Editing a minibinder against a manganese transport protein

The target is a manganese transport protein from Verrucomicrobiota, or possibly one domain of it: MYQKILVALDASASDQELLPAITQLATLMQSQLLLVHVADGWAARNFDQLKLAESEEMKQDLNYLETTAASLRSTSGLTVNIRLVLGEPPDQLLKVAAEENIDLIALASHGHRLIGDIIHGSTIDAVRHKATVPLFVVPPKRTP

The starting binder has 71 residues: QDELARLFDDDDDDDELVIYVEFPNPDAVSDEEFDAFAALVAPAFAPDEEFLVDSEIFGGTRYLRVRRRRR

Backbone model:
Amino acid sequence: MYQKILVALDASASDQELLPAITQLATLMQSQLLLVHVADGWAARNFDQLKLAESEEMKQDLNYLETTAASLRSTSGLTVNIRLVLGEPPDQLLKVAAEENIDLIALASHGHRLIGDIIHGSTIDAVRHKATVPLFVVPPKRTP
Amino acid sequence: QDELARLFDDDDDDDELVIYVEFPNPDAVSDEEFDAFAALVAPAFAPDEEFLVDSEIFGGTRYLRVRRRRR
Repeated sequence: MYQKILVALDASASDQELLPAITQLATLMQSQLLLVHVADGWAARNFDQLKLAESEEMKQDLNYLETTAASLRSTSGLTVNIRLVLGEPPDQLLKVAAEENIDLIALASHGHRLIGDIIHGSTIDAVRHKATVPLFVVPPKRTP
Repeated sequence: QDELARLFDDDDDDDELVIYVEFPNPDAVSDEEFDAFAALVAPAFAPDEEFLVDSEIFGGTRYLRVRRRRR
């Protein structure tokens, strides 16, 4: 059904809600996962010392992706690959999806709103506007 | 105004959204493909009567939504 899923990771707590849900979906469909994190690189474009600091942060982001992928492979048996990219999240997610022939994009949504039965959020709206593949969205749990 | 919309959308009477899947072009996914997806996915995320599953075409988007009922 869907063979290759892009999983948009924030390197934040929202990943903890997204990863179990998308792993369950991928296991049902026997899909492979591509874990993608988009790092903000605006500072690196301006100064050498800022580039050095951002290089260390990118190493941490890459380690997070590698560790997460290894854990998913071990617990689920799925094929899991990673990609760290630099730029604006919606643009880079769509670019990677096209480059990697992605069938479905999985996102977490912070602070989403449901209006007219459609889920809205800043990243989701930007991706939705141009997406040619389905979007799988996991909102954070509400706590009363 | 946005804060008011949030209050209405996040009302305690609203069912809790569990997952949301949308298809950006409803004519590009066949009814058969959508039904097969829903039949596969909905039971996995809606395992019992606490959960509601719905689908609709709205604003050029077809979607599948799973919510947990409020008691």

The binder's first strand pairs with the target's strand at L135 to V137, while its second helix lies against the target's Q24, L25, L28 and M29. All structures are computed, and the effect of each edit is inferred from a model's assessment of the interface, without measurement. Each mutant is built from, and compared with, the best design so far.

The first mutant combines E16->D and T61->V. The binder's E16 hydrogen-bonds to the backbone of target R142, and its T61 touches target I118. The predicted effect is neutral, and neither edit is kept. V61 still meets I118, while the shorter D16 loses its hydrogen bond, which suggests that bond is dispensable here.

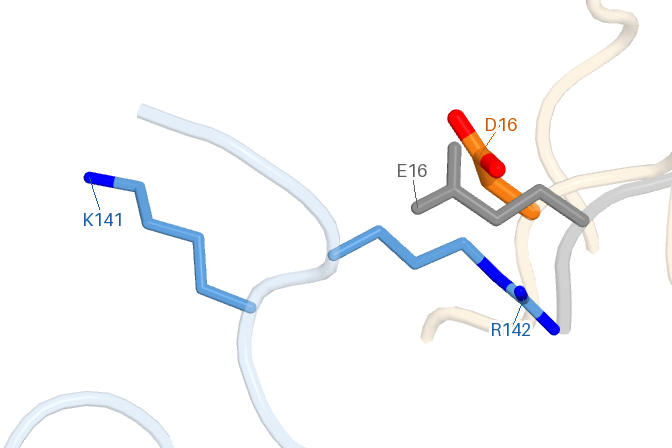
E16->D near target K141 and R142, with the old side chain gray, the new one orange and target residues blue. These views use one predicted model apiece and draw its polar contacts as dashes; some don't hold up in repeat predictions, and the text doesn't count them.

D12->P, D35->N and P43->E change residues with no steady hold on the target. The modelled interface improves, and this becomes the best design so far. E43 now rests against target L28, P12 grazes target R142, and N35 stays free. Removing a helix proline may steady the binding face, though the credit cannot be divided.

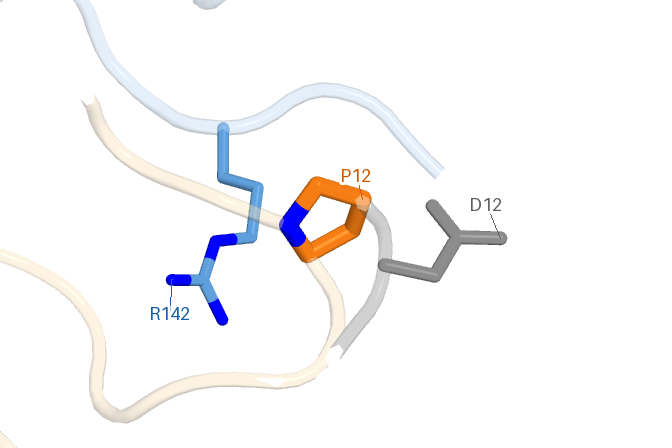
D12->P beside target R142.

Next come D10->G, V21->K and E22->D. D10 forms a salt bridge with target R142, V21 touches target F136, and E22 bridges to target R128 while pairing its backbone with target L135. The predicted effect is strongly negative. The binder shifts, G10 loses contact, and K21 and D22 only skim the target strand. A charge beside the hydrophobic F136 and a shorter acid probably disturb the pairing.

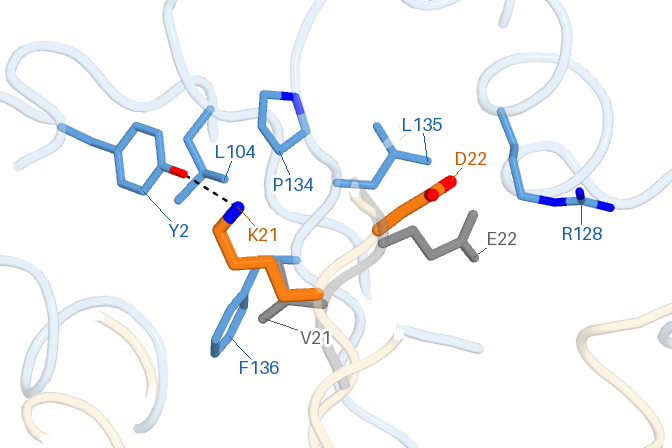
V21->K and E22->D near target R128, P134, L135 and F136.

In D9->W, E16->D and V18->F, the old D9 brushes target I115, E16 holds target R142, and V18 grazes target V138 and P139. This mutant is expected to hurt. W9 reaches target G116, D16 lets go, and F18 gains nothing. Since E16->D was tolerated earlier, the bulky aromatics are the likelier cause.

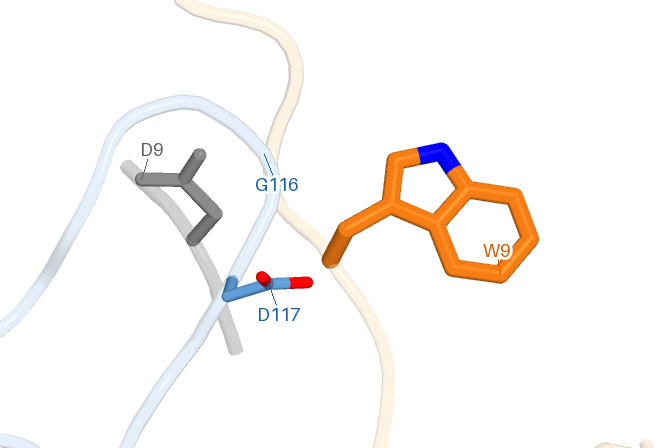
D9->W near target G116 and D117, with the old binder laid onto the new pose.

F8->L and L17->P alter residues touching target I118 and P139, respectively. The modelled interface deteriorates. L8 loses contact, and P17 meets target L114 instead of P139. Proline lacks a backbone hydrogen-bond donor and may distort the strand, though the lost aromatic could also matter.

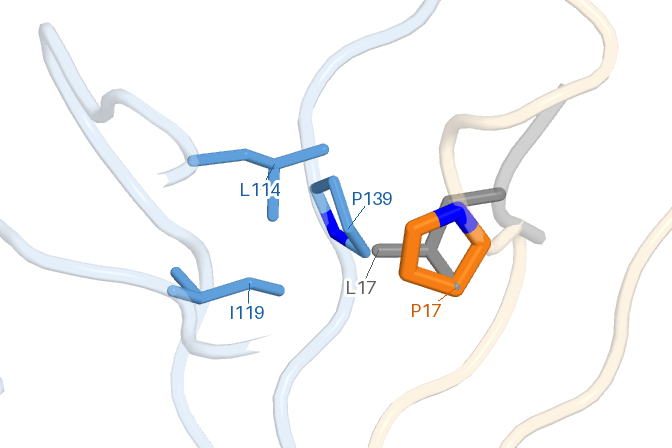
L17->P among target L114, I119 and P139.

I19->A and L40->R replace a side chain against target F136 and another against target M1 and M29. The predicted effect is negative. A19 still touches F136, but R40 only grazes target L25, L28 and M29. Alanine fills less space, and arginine probably suits this greasy patch poorly.

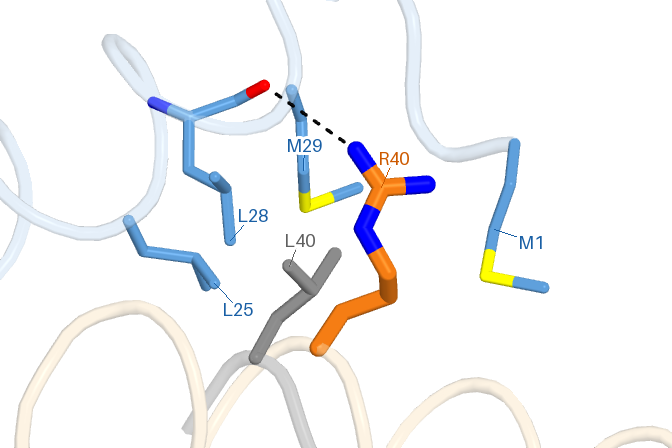
L40->R near target M1, L25, L28 and M29.

The next mutant carries F23->L, P24->S and A36->G. F23 lies against target P134, P24 against target T132 and V133, and A36 just reaches target M1. The modelled interface deteriorates sharply. L23 keeps P134, but S24 and G36 lose their predecessors' contacts, and the binder's F45 leaves target L25 and F136. Trading proline and alanine for more flexible residues may loosen both the loop and the helix.

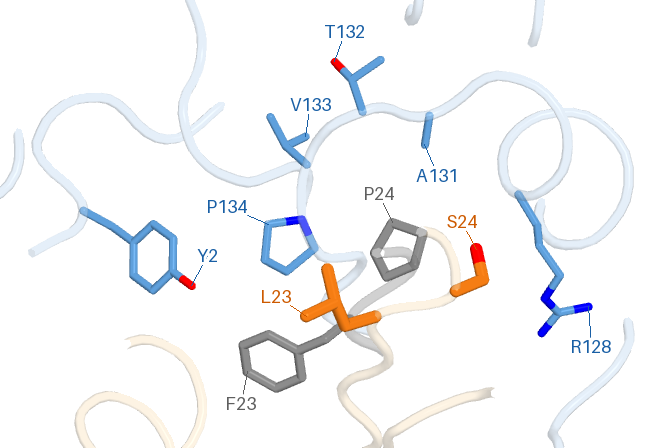
P24->S and F23->L near target R128 and A131 to P134.

With L4->Y and D15->E, the old L4 brushes target R128 and the backbone of D15 hydrogen-bonds to target R142. The modelled interface is essentially unchanged, so the edits are dropped. Neither new residue makes steady contact, suggesting these peripheral interactions contribute little.

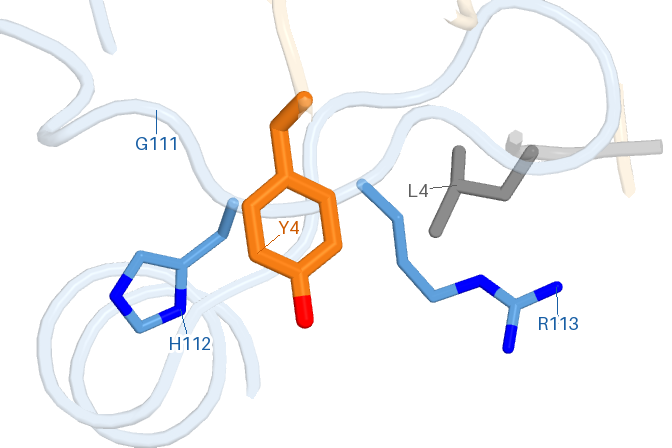
L4->Y near target G111, H112 and R113, with the old binder laid onto the new pose.

D9->A and D54->T remove two acids, the first grazing target I115 and the second without steady contact. The pair is expected to help, and joins the three earlier edits in the best design so far. Neither new residue holds the target, but the binder's L17 and Y20 gain contacts with target I119, and Y20 also with I118. The benefit seems indirect, perhaps from easing charge repulsion in a very acidic binder.

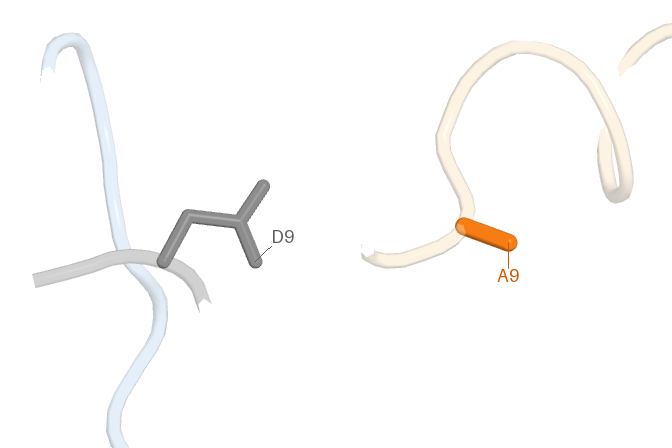
D9->A, with the old binder laid onto the new pose and no target residue close enough to draw.

D11->L, V18->L and F37->M follow. D11 is free, V18 skims target V138 and P139, and F37 nestles among target M1, Y2, L25, M29 and L104. The predicted effect is strongly negative. L11 and L18 add nothing, and M37 retains only Y2 and L25 from that pocket. The flexible methionine probably fills it less well than a flat ring.

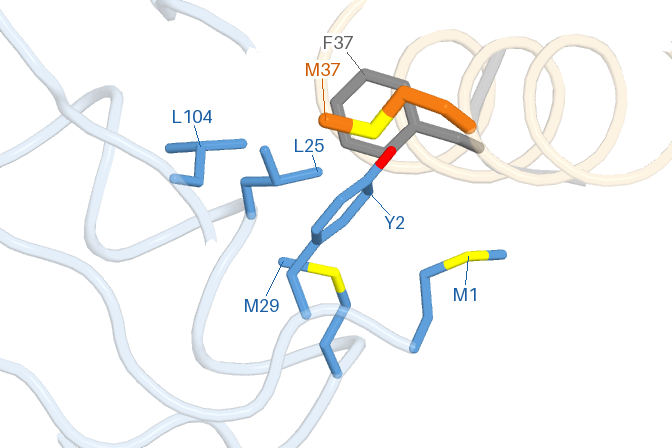
F37->M among target M1, Y2, L25, M29 and L104.

P12->I, V21->F and A44->T change residues that lightly touch target R142, lie against target F136, and hydrogen-bond through the backbone to target Q24, respectively. The modelled interface deteriorates. I12 loses contact, while F21 and T44 both reach target L25, and T44 also L28. The added bulk may crowd the interface, since the binder's F37 loses target L104.

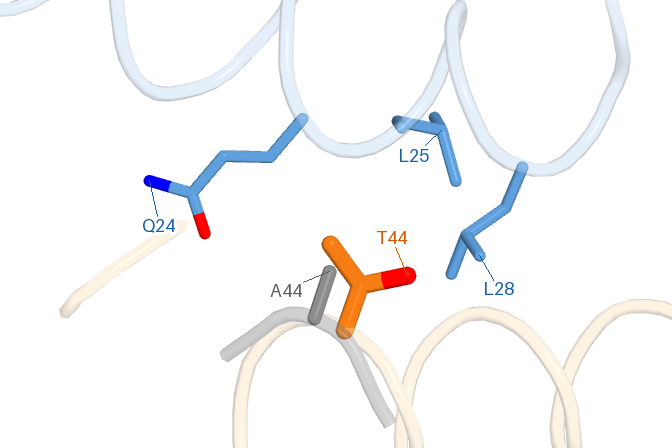
A44->T beside target Q24, L25 and L28.

E22->V and F37->R replace the salt-bridge partner of target R128 and the ring in the pocket around target L25 and M29. This mutant is expected to hurt badly. The binder shifts, and V22 keeps its backbone pairing but cannot form the bridge. R37 stays by target M1 and Y2 and reaches P134, leaving L25, M29 and L104, probably because its charge is unwelcome among them.

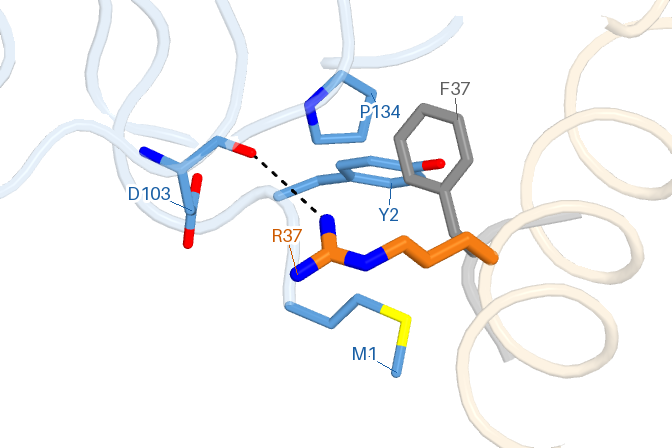
F37->R near target M1, Y2, D103 and P134, with the old binder laid onto the new pose.

In I19->L and R70->D, the old I19 touches target F136 and R70 has no steady partner. The modelled interface deteriorates markedly. L19 keeps F136 and adds target V138, while the binder's L17 and F45 lose target I119 and L25. Altered side-chain shape or the distant charge reversal could be responsible, and the contacts do not explain so large a drop.

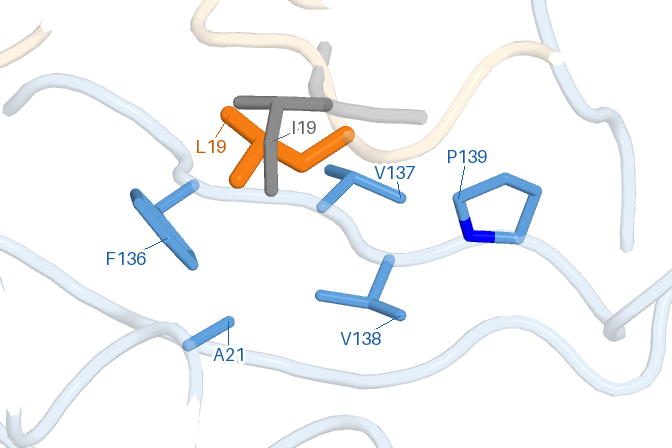
I19->L near target A21 and F136 to P139.

Now come E16->L, L17->F and L40->F. E16 holds target R142, L17 sits among target L114, I119 and P139, and L40 touches target M29. The predicted effect is strongly negative. L16 loses the hydrogen bond and F17 loses P139, although F40 adds target M1 and L28. The rings may be too large for spaces that suit leucine.

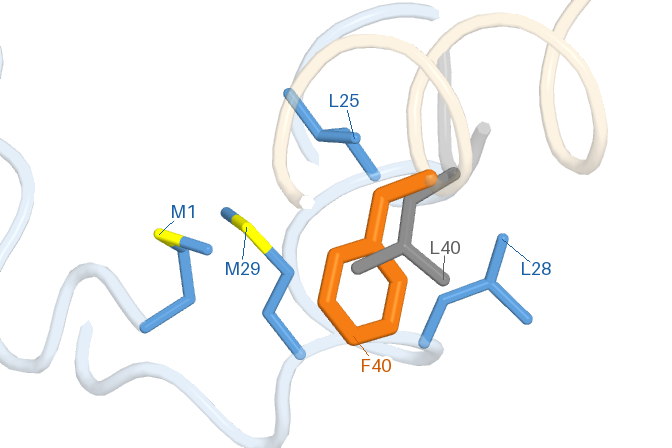
L40->F near target M1, L25, L28 and M29.

E22->D and A44->G shorten the residues facing target R128 and Q24. The modelled interface deteriorates steeply. D22 keeps both the salt bridge and the backbone pairing, and G44 keeps its hydrogen bond, but the binder's L17 and Y20 lose target I119. The shorter acid may pull the strand out of position, or glycine may weaken the helix.

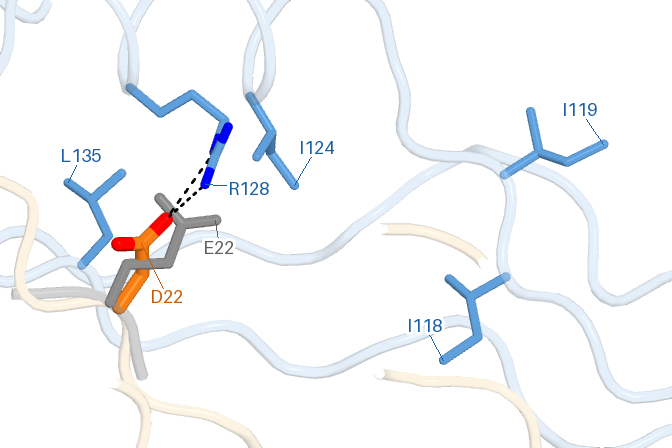
E22->D near target I118, I119, I124, R128 and L135.

P12->L, V21->T and E43->D alter residues that graze target R142, touch target F136 and rest against target L28, respectively. This mutant is expected to hurt. L12 finds target I115 and T21 keeps F136, but D43 hardly reaches L28, and the binder's Y20 loses target I118. A hydroxyl beside F136 and a shorter, less helix-friendly acid are plausible costs.

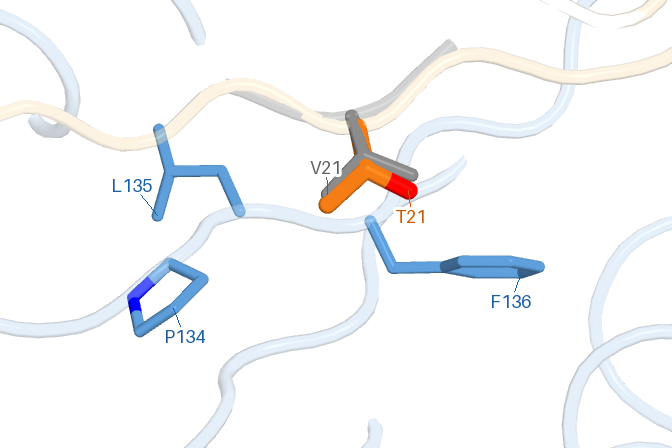
V21->T beside target P134, L135 and F136.

F37->M and L64->I change the ring in the hydrophobic pocket and a residue without steady target contact. The predicted effect is negative. I64 stays free, and M37 again gives up target M1, M29 and L104. Seeing the same loss with different companion edits strengthens the case for phenylalanine, without isolating it.

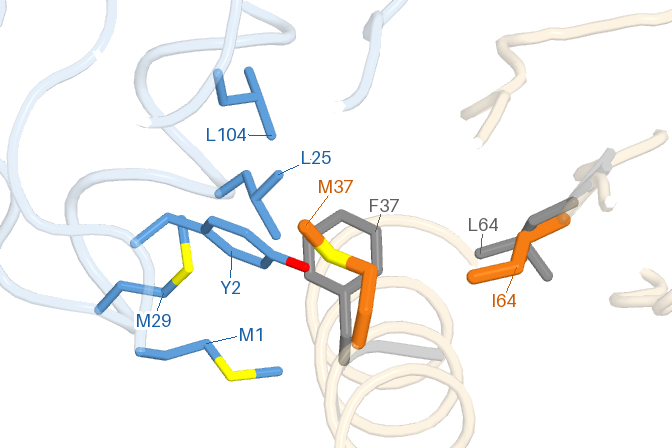
F37->M and L64->I, with target M1, Y2, L25, M29 and L104.

The best design overall carries D9->A, D12->P, D35->N, P43->E and D54->T, and its interface is confidently predicted and improved over the start: QDELARLFADDPDDDELVIYVEFPNPDAVSDEEFNAFAALVAEAFAPDEEFLVTSEIFGGTRYLRVRRRRR

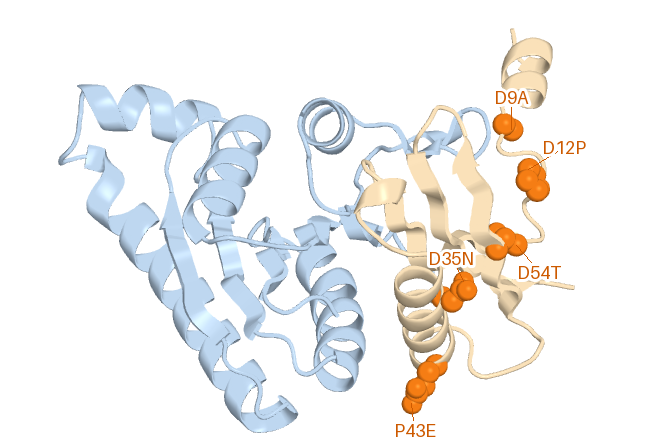
The final complex, with the target pale blue, the binder pale orange and side chains that differ from the start as orange spheres.

The predictions favor a binder whose strand pairs through Y20 and E22 with the target's V137 and L135. Along that strand they favor leucine at 17 by target L114, I119 and P139, the branched hydrophobics I19 and V21 against target F136, and a full-length glutamate at 22 for target R128. The binder's Y20 also covers target I118 and I119, and its F23 and P24 meet the target loop from T132 to P134.

On the binder's helix, they favor phenylalanine at 37 in the pocket of target M1, Y2, L25, M29 and L104, leucine at 40 against target M29, glutamate at 43 by target L28 and alanine at 44 by target Q24, with F45 spanning target L25 and F136. They disfavor charges in the hydrophobic patches, glycine in the helix, proline within the strand and extra bulk at already filled positions, while fewer acids outside the interface appear helpful. Because the edits always came in groups, each single-position preference remains an inference.